The starting design is a 94-residue minibinder directed at a DUF1292 domain-containing protein from Paenibacillus.

Target sequence: MIAYGGTELKELRFERMEARIEPRDEQWIDVEVRFRLADGSVPPEGFEELSALLICTHDGEIFDIVPQDEGRDCEFRFTESEKQQLRSFYEREVRHRIG

Starting design: SLEEVRQILERVRGHVSAERLPDGSVRVTRRSGGRTRESNVPLSPAPFAVLSGDPDWEEALRSASEEERRDILMRLVRFLPLDAQRELLRVIKQ

Computed backbone of the complex, before any changes:
Amino acid sequence: MIAYGGTELKELRFERMEARIEPRDEQWIDVEVRFRLADGSVPPEGFEELSALLICTHDGEIFDIVPQDEGRDCEFRFTESEKQQLRSFYEREVRHRIG
Amino acid sequence: SLEEVRQILERVRGHVSAERLPDGSVRVTRRSGGRTRESNVPLSPAPFAVLSGDPDWEEALRSASEEERRDILMRLVRFLPLDAQRELLRVIKQ
Repeated sequence: MIAYGGTELKELRFERMEARIEPRDEQWIDVEVRFRLADGSVPPEGFEELSALLICTHDGEIFDIVPQDEGRDCEFRFTESEKQQLRSFYEREVRHRIG
Repeated sequence: SLEEVRQILERVRGHVSAERLPDGSVRVTRRSGGRTRESNVPLSPAPFAVLSGDPDWEEALRSASEEERRDILMRLVRFLPLDAQRELLRVIKQ
């Protein structure tokens, strides 16, 4: 993960990903992805419950992938590797459930 | 460019406002067609400062890395009027 201000932290590995799909309006669908951290991965200091929010459109396209702490926005972003793990899970397990 | 972002955000200032609440959530108020809509959203300090028009918001975006700037803008774009969303997305994806 990367903290705002440019500090890169240890890359995370996700496993046992599960998704909850929550339509927001006519434009946006929220896909909350919960997971366990693998390979000794630990969240940044101060996190209580790390999860991912995939902001999607109704055609199933991913608009953005952002980290959350206890379902709240936080001043961190995922690395491209972390985003790719979440995209891969989404395309495999979630996209067919939208639309 | 940051100039395009500034022009889009300044155009919507009369139609969108944001206020941080005591519980840490943000109240976003949108005005359109004589109607006022409110919603409570979880928004972190950086995108909140940009959306609310904090005096230093432009310098904060300018000093951020390109990746961080895009991330901040992507988190706030959903709260803009639809036309402004489309314009801002076009700028971000360039």

Every structure and binding effect described here is computed rather than measured.

The binder rests mainly on its fourth helix. Its E68, D71, I72 and R75 gather around target Y4, while M74 and V77 lie against target F63, and R78 against target W28 and I55. A second binder stretch, from P42 to A46, follows the target loop from R72 to E75.

## Design 1: S39→R

What effect does S39→R have on how well the binder recognises the target?

Result: Predicted recognition suffers greatly. S39, in the binder's third strand, has no steady contact with the target, yet with arginine there no reliable bound arrangement emerges. The contacts do not explain the loss.

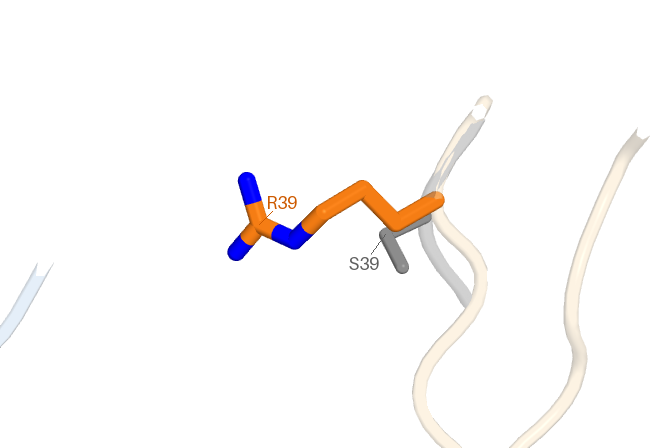
S39→R is laid onto the earlier design's pose, with the old side chain gray and the new one orange; target residues, blue in close-ups, are too distant to appear here. Only one of the repeated predictions is pictured each time, with dashes for its possible hydrogen bonds; the description keeps to bonds found in a majority of the models.

## Design 2: R78→Y

Does R78→Y leave binding better or worse than in the starting design?

Result: Worse, by prediction. In the binder's fourth helix, R78 lies against target W28 and I55 and forms a salt bridge with target D30. The tyrosine variant cannot be placed with confidence. Arginine's long stem and charged tip probably suit this mixed surface better than a neutral ring.

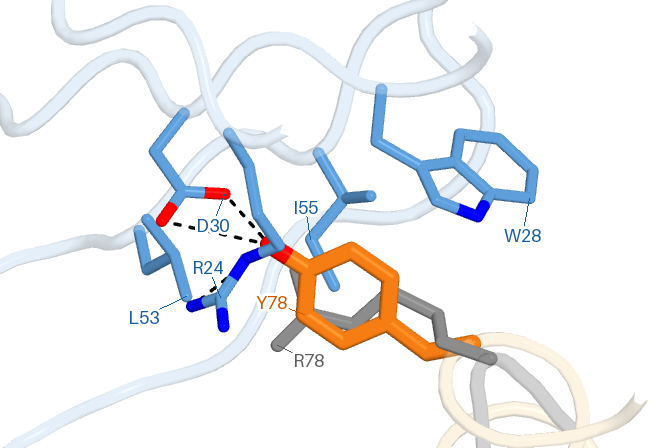
R78→Y is shown with target R24, W28, D30, L53 and I55.

## Design 3: P47→L

Which binds more tightly, the P47→L variant or the starting design?

Result: The starting design, by a wide predicted margin. P47, in the binder's second helix, only grazes target D73, but leucine leaves the binder's placement uncertain. Proline's rigid ring may shape the neighbouring stretch that meets the target.

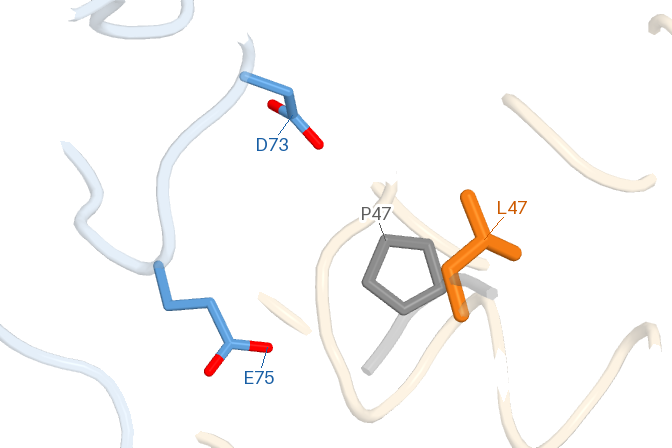
P47→L is laid onto the earlier design's pose, beside target D73 and E75.

## Design 4: A64→K

How does A64→K affect recognition of the target?

Result: Predicted recognition improves. Alanine in this binder loop has no lasting target contact, whereas the longer lysine just reaches target Y4. Elsewhere, binder R30 gains a salt bridge with target D25, while P45 and A46 lose their contacts with target E75, so the benefit may be indirect. K64 is carried forward.

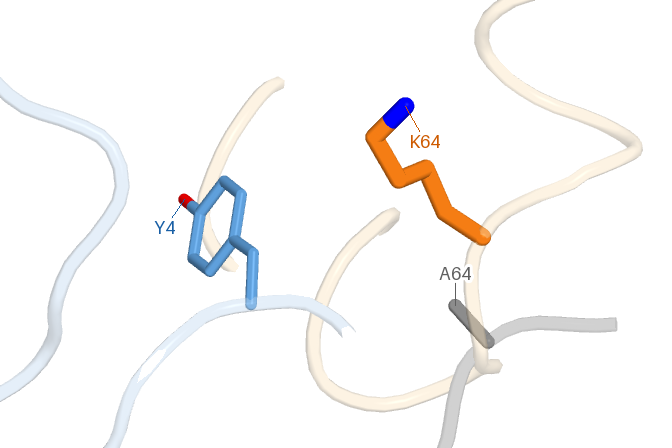
A64→K is shown with target Y4.

## Design 5: R75→G

Is binding better or worse with R75→G than in the best design so far?

Result: Far worse, as modelled. From the fourth helix, binder R75 touches target V66, forms a salt bridge with target D73 and hydrogen-bonds to the target backbone at C74 and F76. Glycine yields no dependable complex, probably because it removes this network and may also loosen the helix.

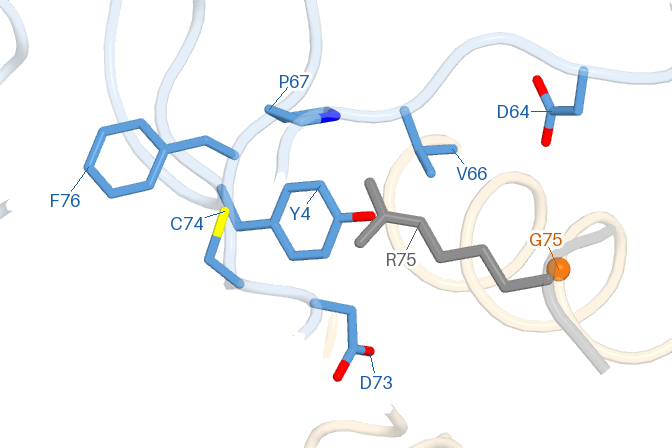
R75→G is shown with target residues including V66, D73, C74 and F76.

## Design 6: D71→R

Compare the D71→R variant with the best design so far: which binds more tightly?

Result: The best design so far is predicted to bind much more tightly. Binder D71, in the fourth helix, hydrogen-bonds to target Y4 and rests against target R77, though it sits near the like-charged target D64. Arginine might seem a good partner for that acid, but the variant finds no convincing fit. Its bulk, or repulsion from target R77, may be responsible.

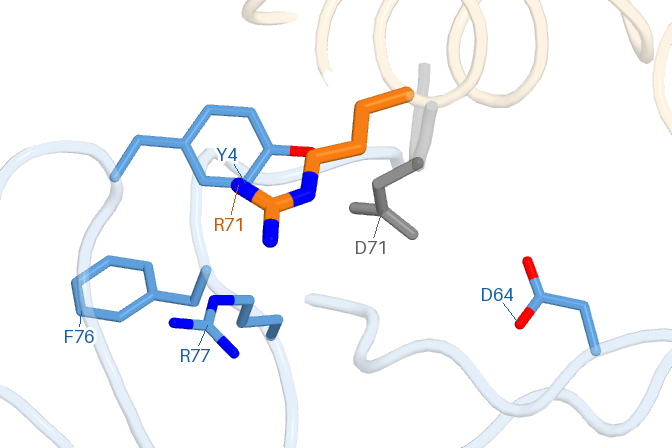
D71→R is shown with target Y4, D64, F76 and R77.

## Design 7: E67→D

What does E67→D do to recognition of the target?

Result: Predicted recognition looks essentially the same. E67, in the binder's fourth helix, forms a salt bridge with target R77. The shorter aspartate keeps the negative charge but hardly reaches that arginine, suggesting that a close bridge is dispensable. E67 stays.

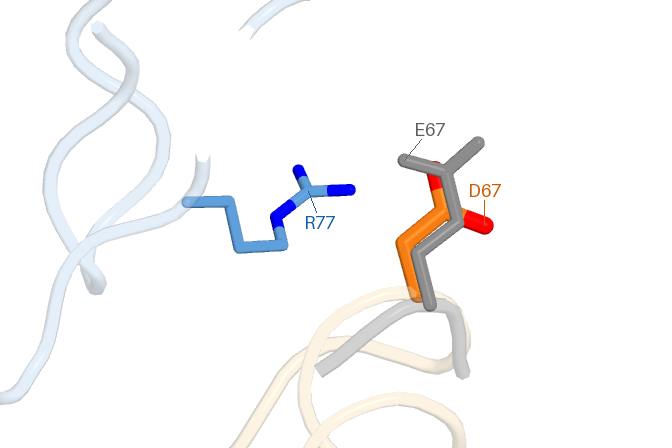
E67→D is shown with target R77.

## Design 8: D71→L

Does D71→L leave the binder holding the target better or worse than the best design so far?

Result: Far worse, by prediction. Leucine still touches target Y4 but cannot hydrogen-bond to it, and the contact with target R77 goes. Binder I72 also parts from target Y4, and M74 from target D64. Aspartate's polar interactions appear to outweigh the cost of its acidic neighbour.

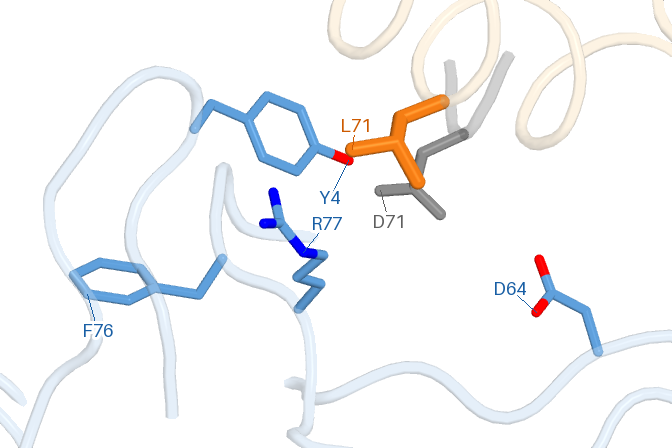
D71→L is shown with target Y4, D64, F76 and R77.

## Design 9: P42→F

Which holds the target more tightly, the P42→F variant or the best design so far?

Result: The P42→F variant, as modelled. Both residues in this binder loop lie against target R72, but phenylalanine adds a backbone-to-backbone hydrogen bond with target D73. Replacing proline frees the backbone and supplies an amide hydrogen, which may explain the gain. Binder D23 loses a hydrogen bond to target R72, and R75 its packing against target D73. F42 is carried forward with K64.

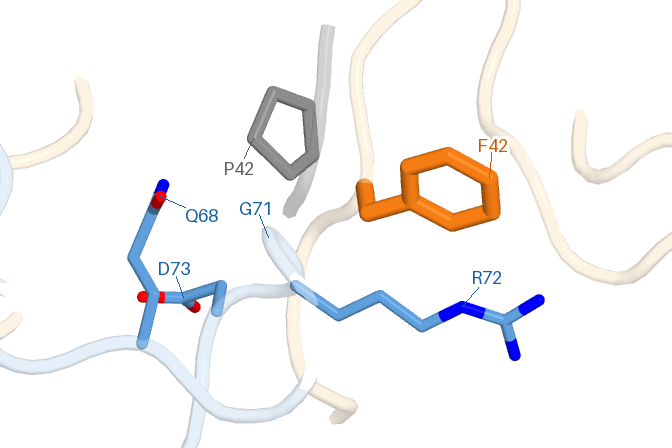
P42→F is shown with target Q68, G71, R72 and D73.

## Design 10: S44→N

How does recognition of the target respond to S44→N?

Result: Predicted recognition suffers. In the same binder loop, S44 makes two hydrogen bonds with target D73 and nestles against it and target C74. Asparagine manages only a hydrogen bond to the backbone of target D73. New salt bridges elsewhere, from binder R35 to target E26 and K64 to target E75, do not compensate. The smaller serine probably fits better.

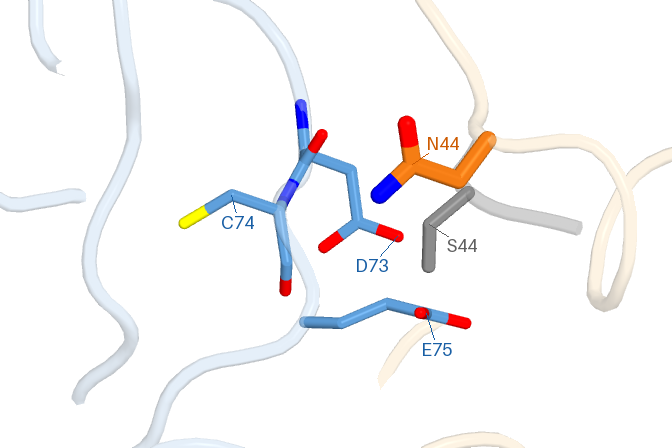
S44→N is shown with target D73, C74 and E75.

## Design 11: F42→E

Is binding better or worse with F42→E than in the best design so far?

Result: Neither; computed binding looks about equal. Glutamate still lies against target R72 and trades the backbone hydrogen bond with target D73 for a salt bridge to that arginine. The two interactions may be of similar worth, and an aromatic ring seems unnecessary. F42 stays.

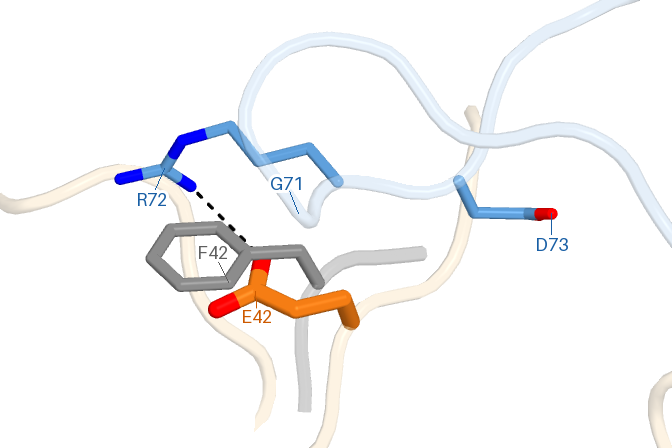
F42→E is shown with target G71, R72 and D73.

## Design 12: D71→P

Between the D71→P variant and the best design so far, which binds more tightly?

Result: The best design so far, by prediction. Proline touches target Y4 but gives up the hydrogen bond to it and the contact with target R77, as leucine does. Binder S44 and A46 gain contacts with target E75, which may soften the loss. Aspartate's polar group again seems to matter.

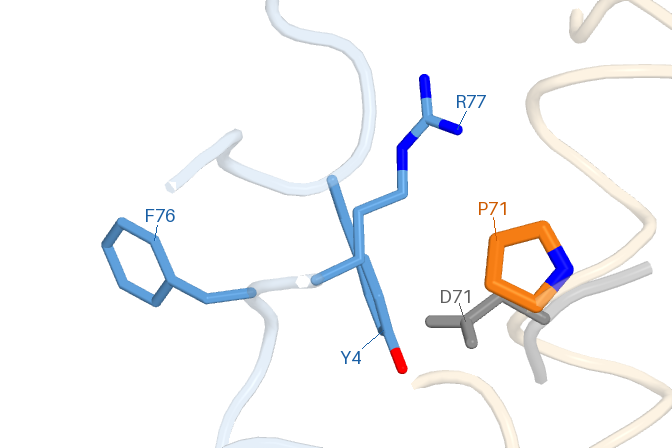
D71→P is shown with target Y4, F76 and R77.

## Design 13: L43→Y

What effect does L43→Y have on recognition of the target?

Result: Modelled recognition suffers. Binder loop residue L43 only brushes target D73, whereas tyrosine settles against it, and binder K64 gains a salt bridge with target E75. These added contacts leave the decline unexplained.

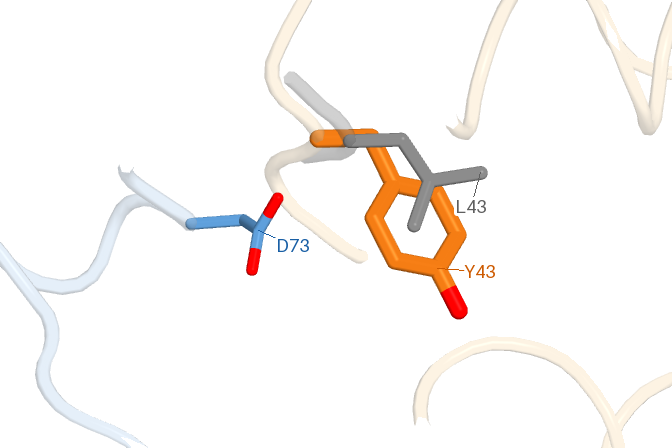
L43→Y is shown with target D73.

## Design 14: I72→V

Does I72→V leave binding better or worse than in the best design so far?

Result: Far better, by prediction. Both side chains meet target Y4 from the binder's fourth helix, and binder P45 regains its contact with target E75. Valine, one carbon smaller, may let the binder seat more comfortably, though the contacts hardly account for so large a gain. V72 is carried forward with F42 and K64.

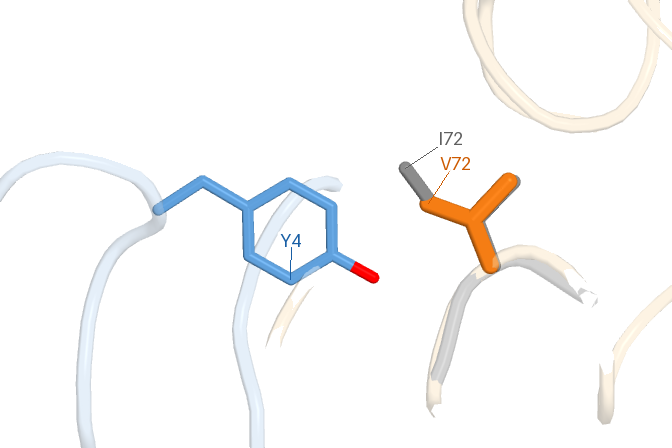
I72→V is shown with target Y4.

## Design 15: E67→K

Compare the E67→K variant with the best design so far: which binds more tightly?

Result: The best design so far, as computed. Lysine touches target R77 but loses glutamate's salt bridge to it, and a bridge gained between binder R78 and target D30 does not make up the difference. Since aspartate is tolerated here without a bridge, the likelier cause is two positive charges meeting.

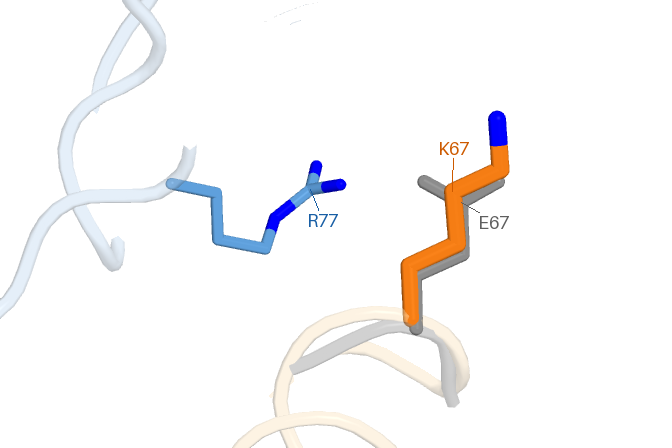
E67→K is shown with target R77.

## Design 16: M74→R

How does M74→R change the binder's recognition of the target?

Result: Predicted recognition suffers. Methionine and arginine both lie against target F63 and D64 from the fourth helix, and arginine forms no salt bridge with that acid. Nearby, binder R78 trades a hydrogen bond to target W28 for a salt bridge with target D30, and Q85 switches from target Q27 to W28. Nonpolar methionine probably suits the ring of target F63 better.

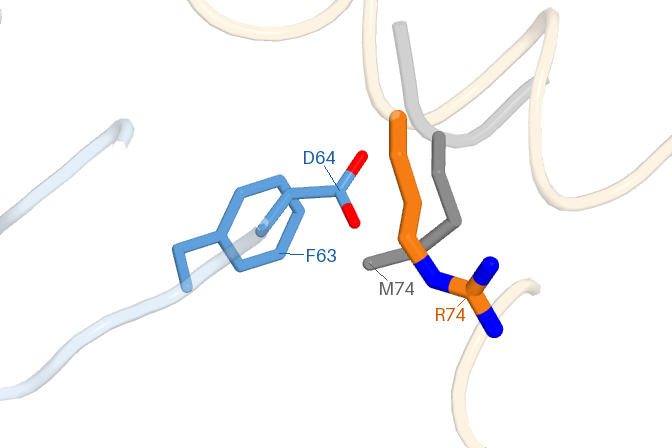
M74→R is shown with target F63 and D64.

## What this target wants

The best design overall carries P42→F + A64→K + I72→V and is predicted to bind far better than the start, with a confidently modelled interface.

Final design: SLEEVRQILERVRGHVSAERLPDGSVRVTRRSGGRTRESNVFLSPAPFAVLSGDPDWEEALRSKSEEERRDVLMRLVRFLPLDAQRELLRVIKQ

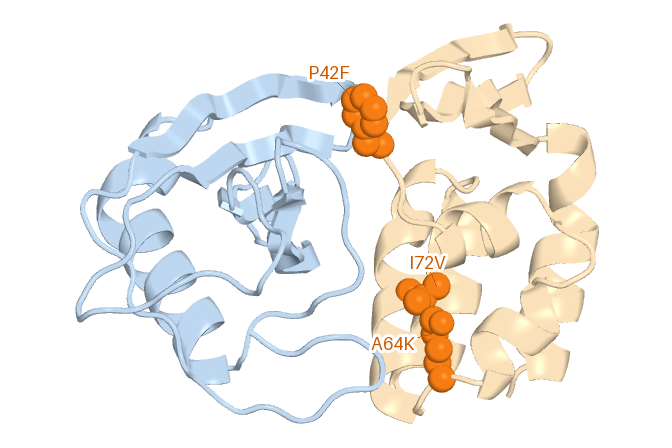
The whole final complex is shown with the target pale blue, the binder pale orange and the side chains that differ from the start as orange spheres.

The predictions favor an interface carried by the binder's fourth helix. Around target Y4, they prefer a hydrogen-bonding aspartate at position 71, a compact valine at 72 and lysine over alanine in the nearby loop at 64. They favor arginine at 75 to engage target D73 and the adjacent backbone, nonpolar methionine at 74 against target F63, and arginine at 78 across target W28 and I55. Either acidic residue serves at 67, facing target R77.

Along the target loop from R72 to E75, the predictions favor phenylalanine or glutamate at binder position 42, leucine at 43, a small hydrogen-bonding serine at 44 and proline at 47.

They weigh most heavily against glycine at binder position 75, arginine or leucine at 71, and the mutations S39→R and P47→L, even though those two sites have little or no target contact. They also disfavor positive charge at 67 or 74, proline at 71, asparagine at 44 and tyrosine at 43 or 78.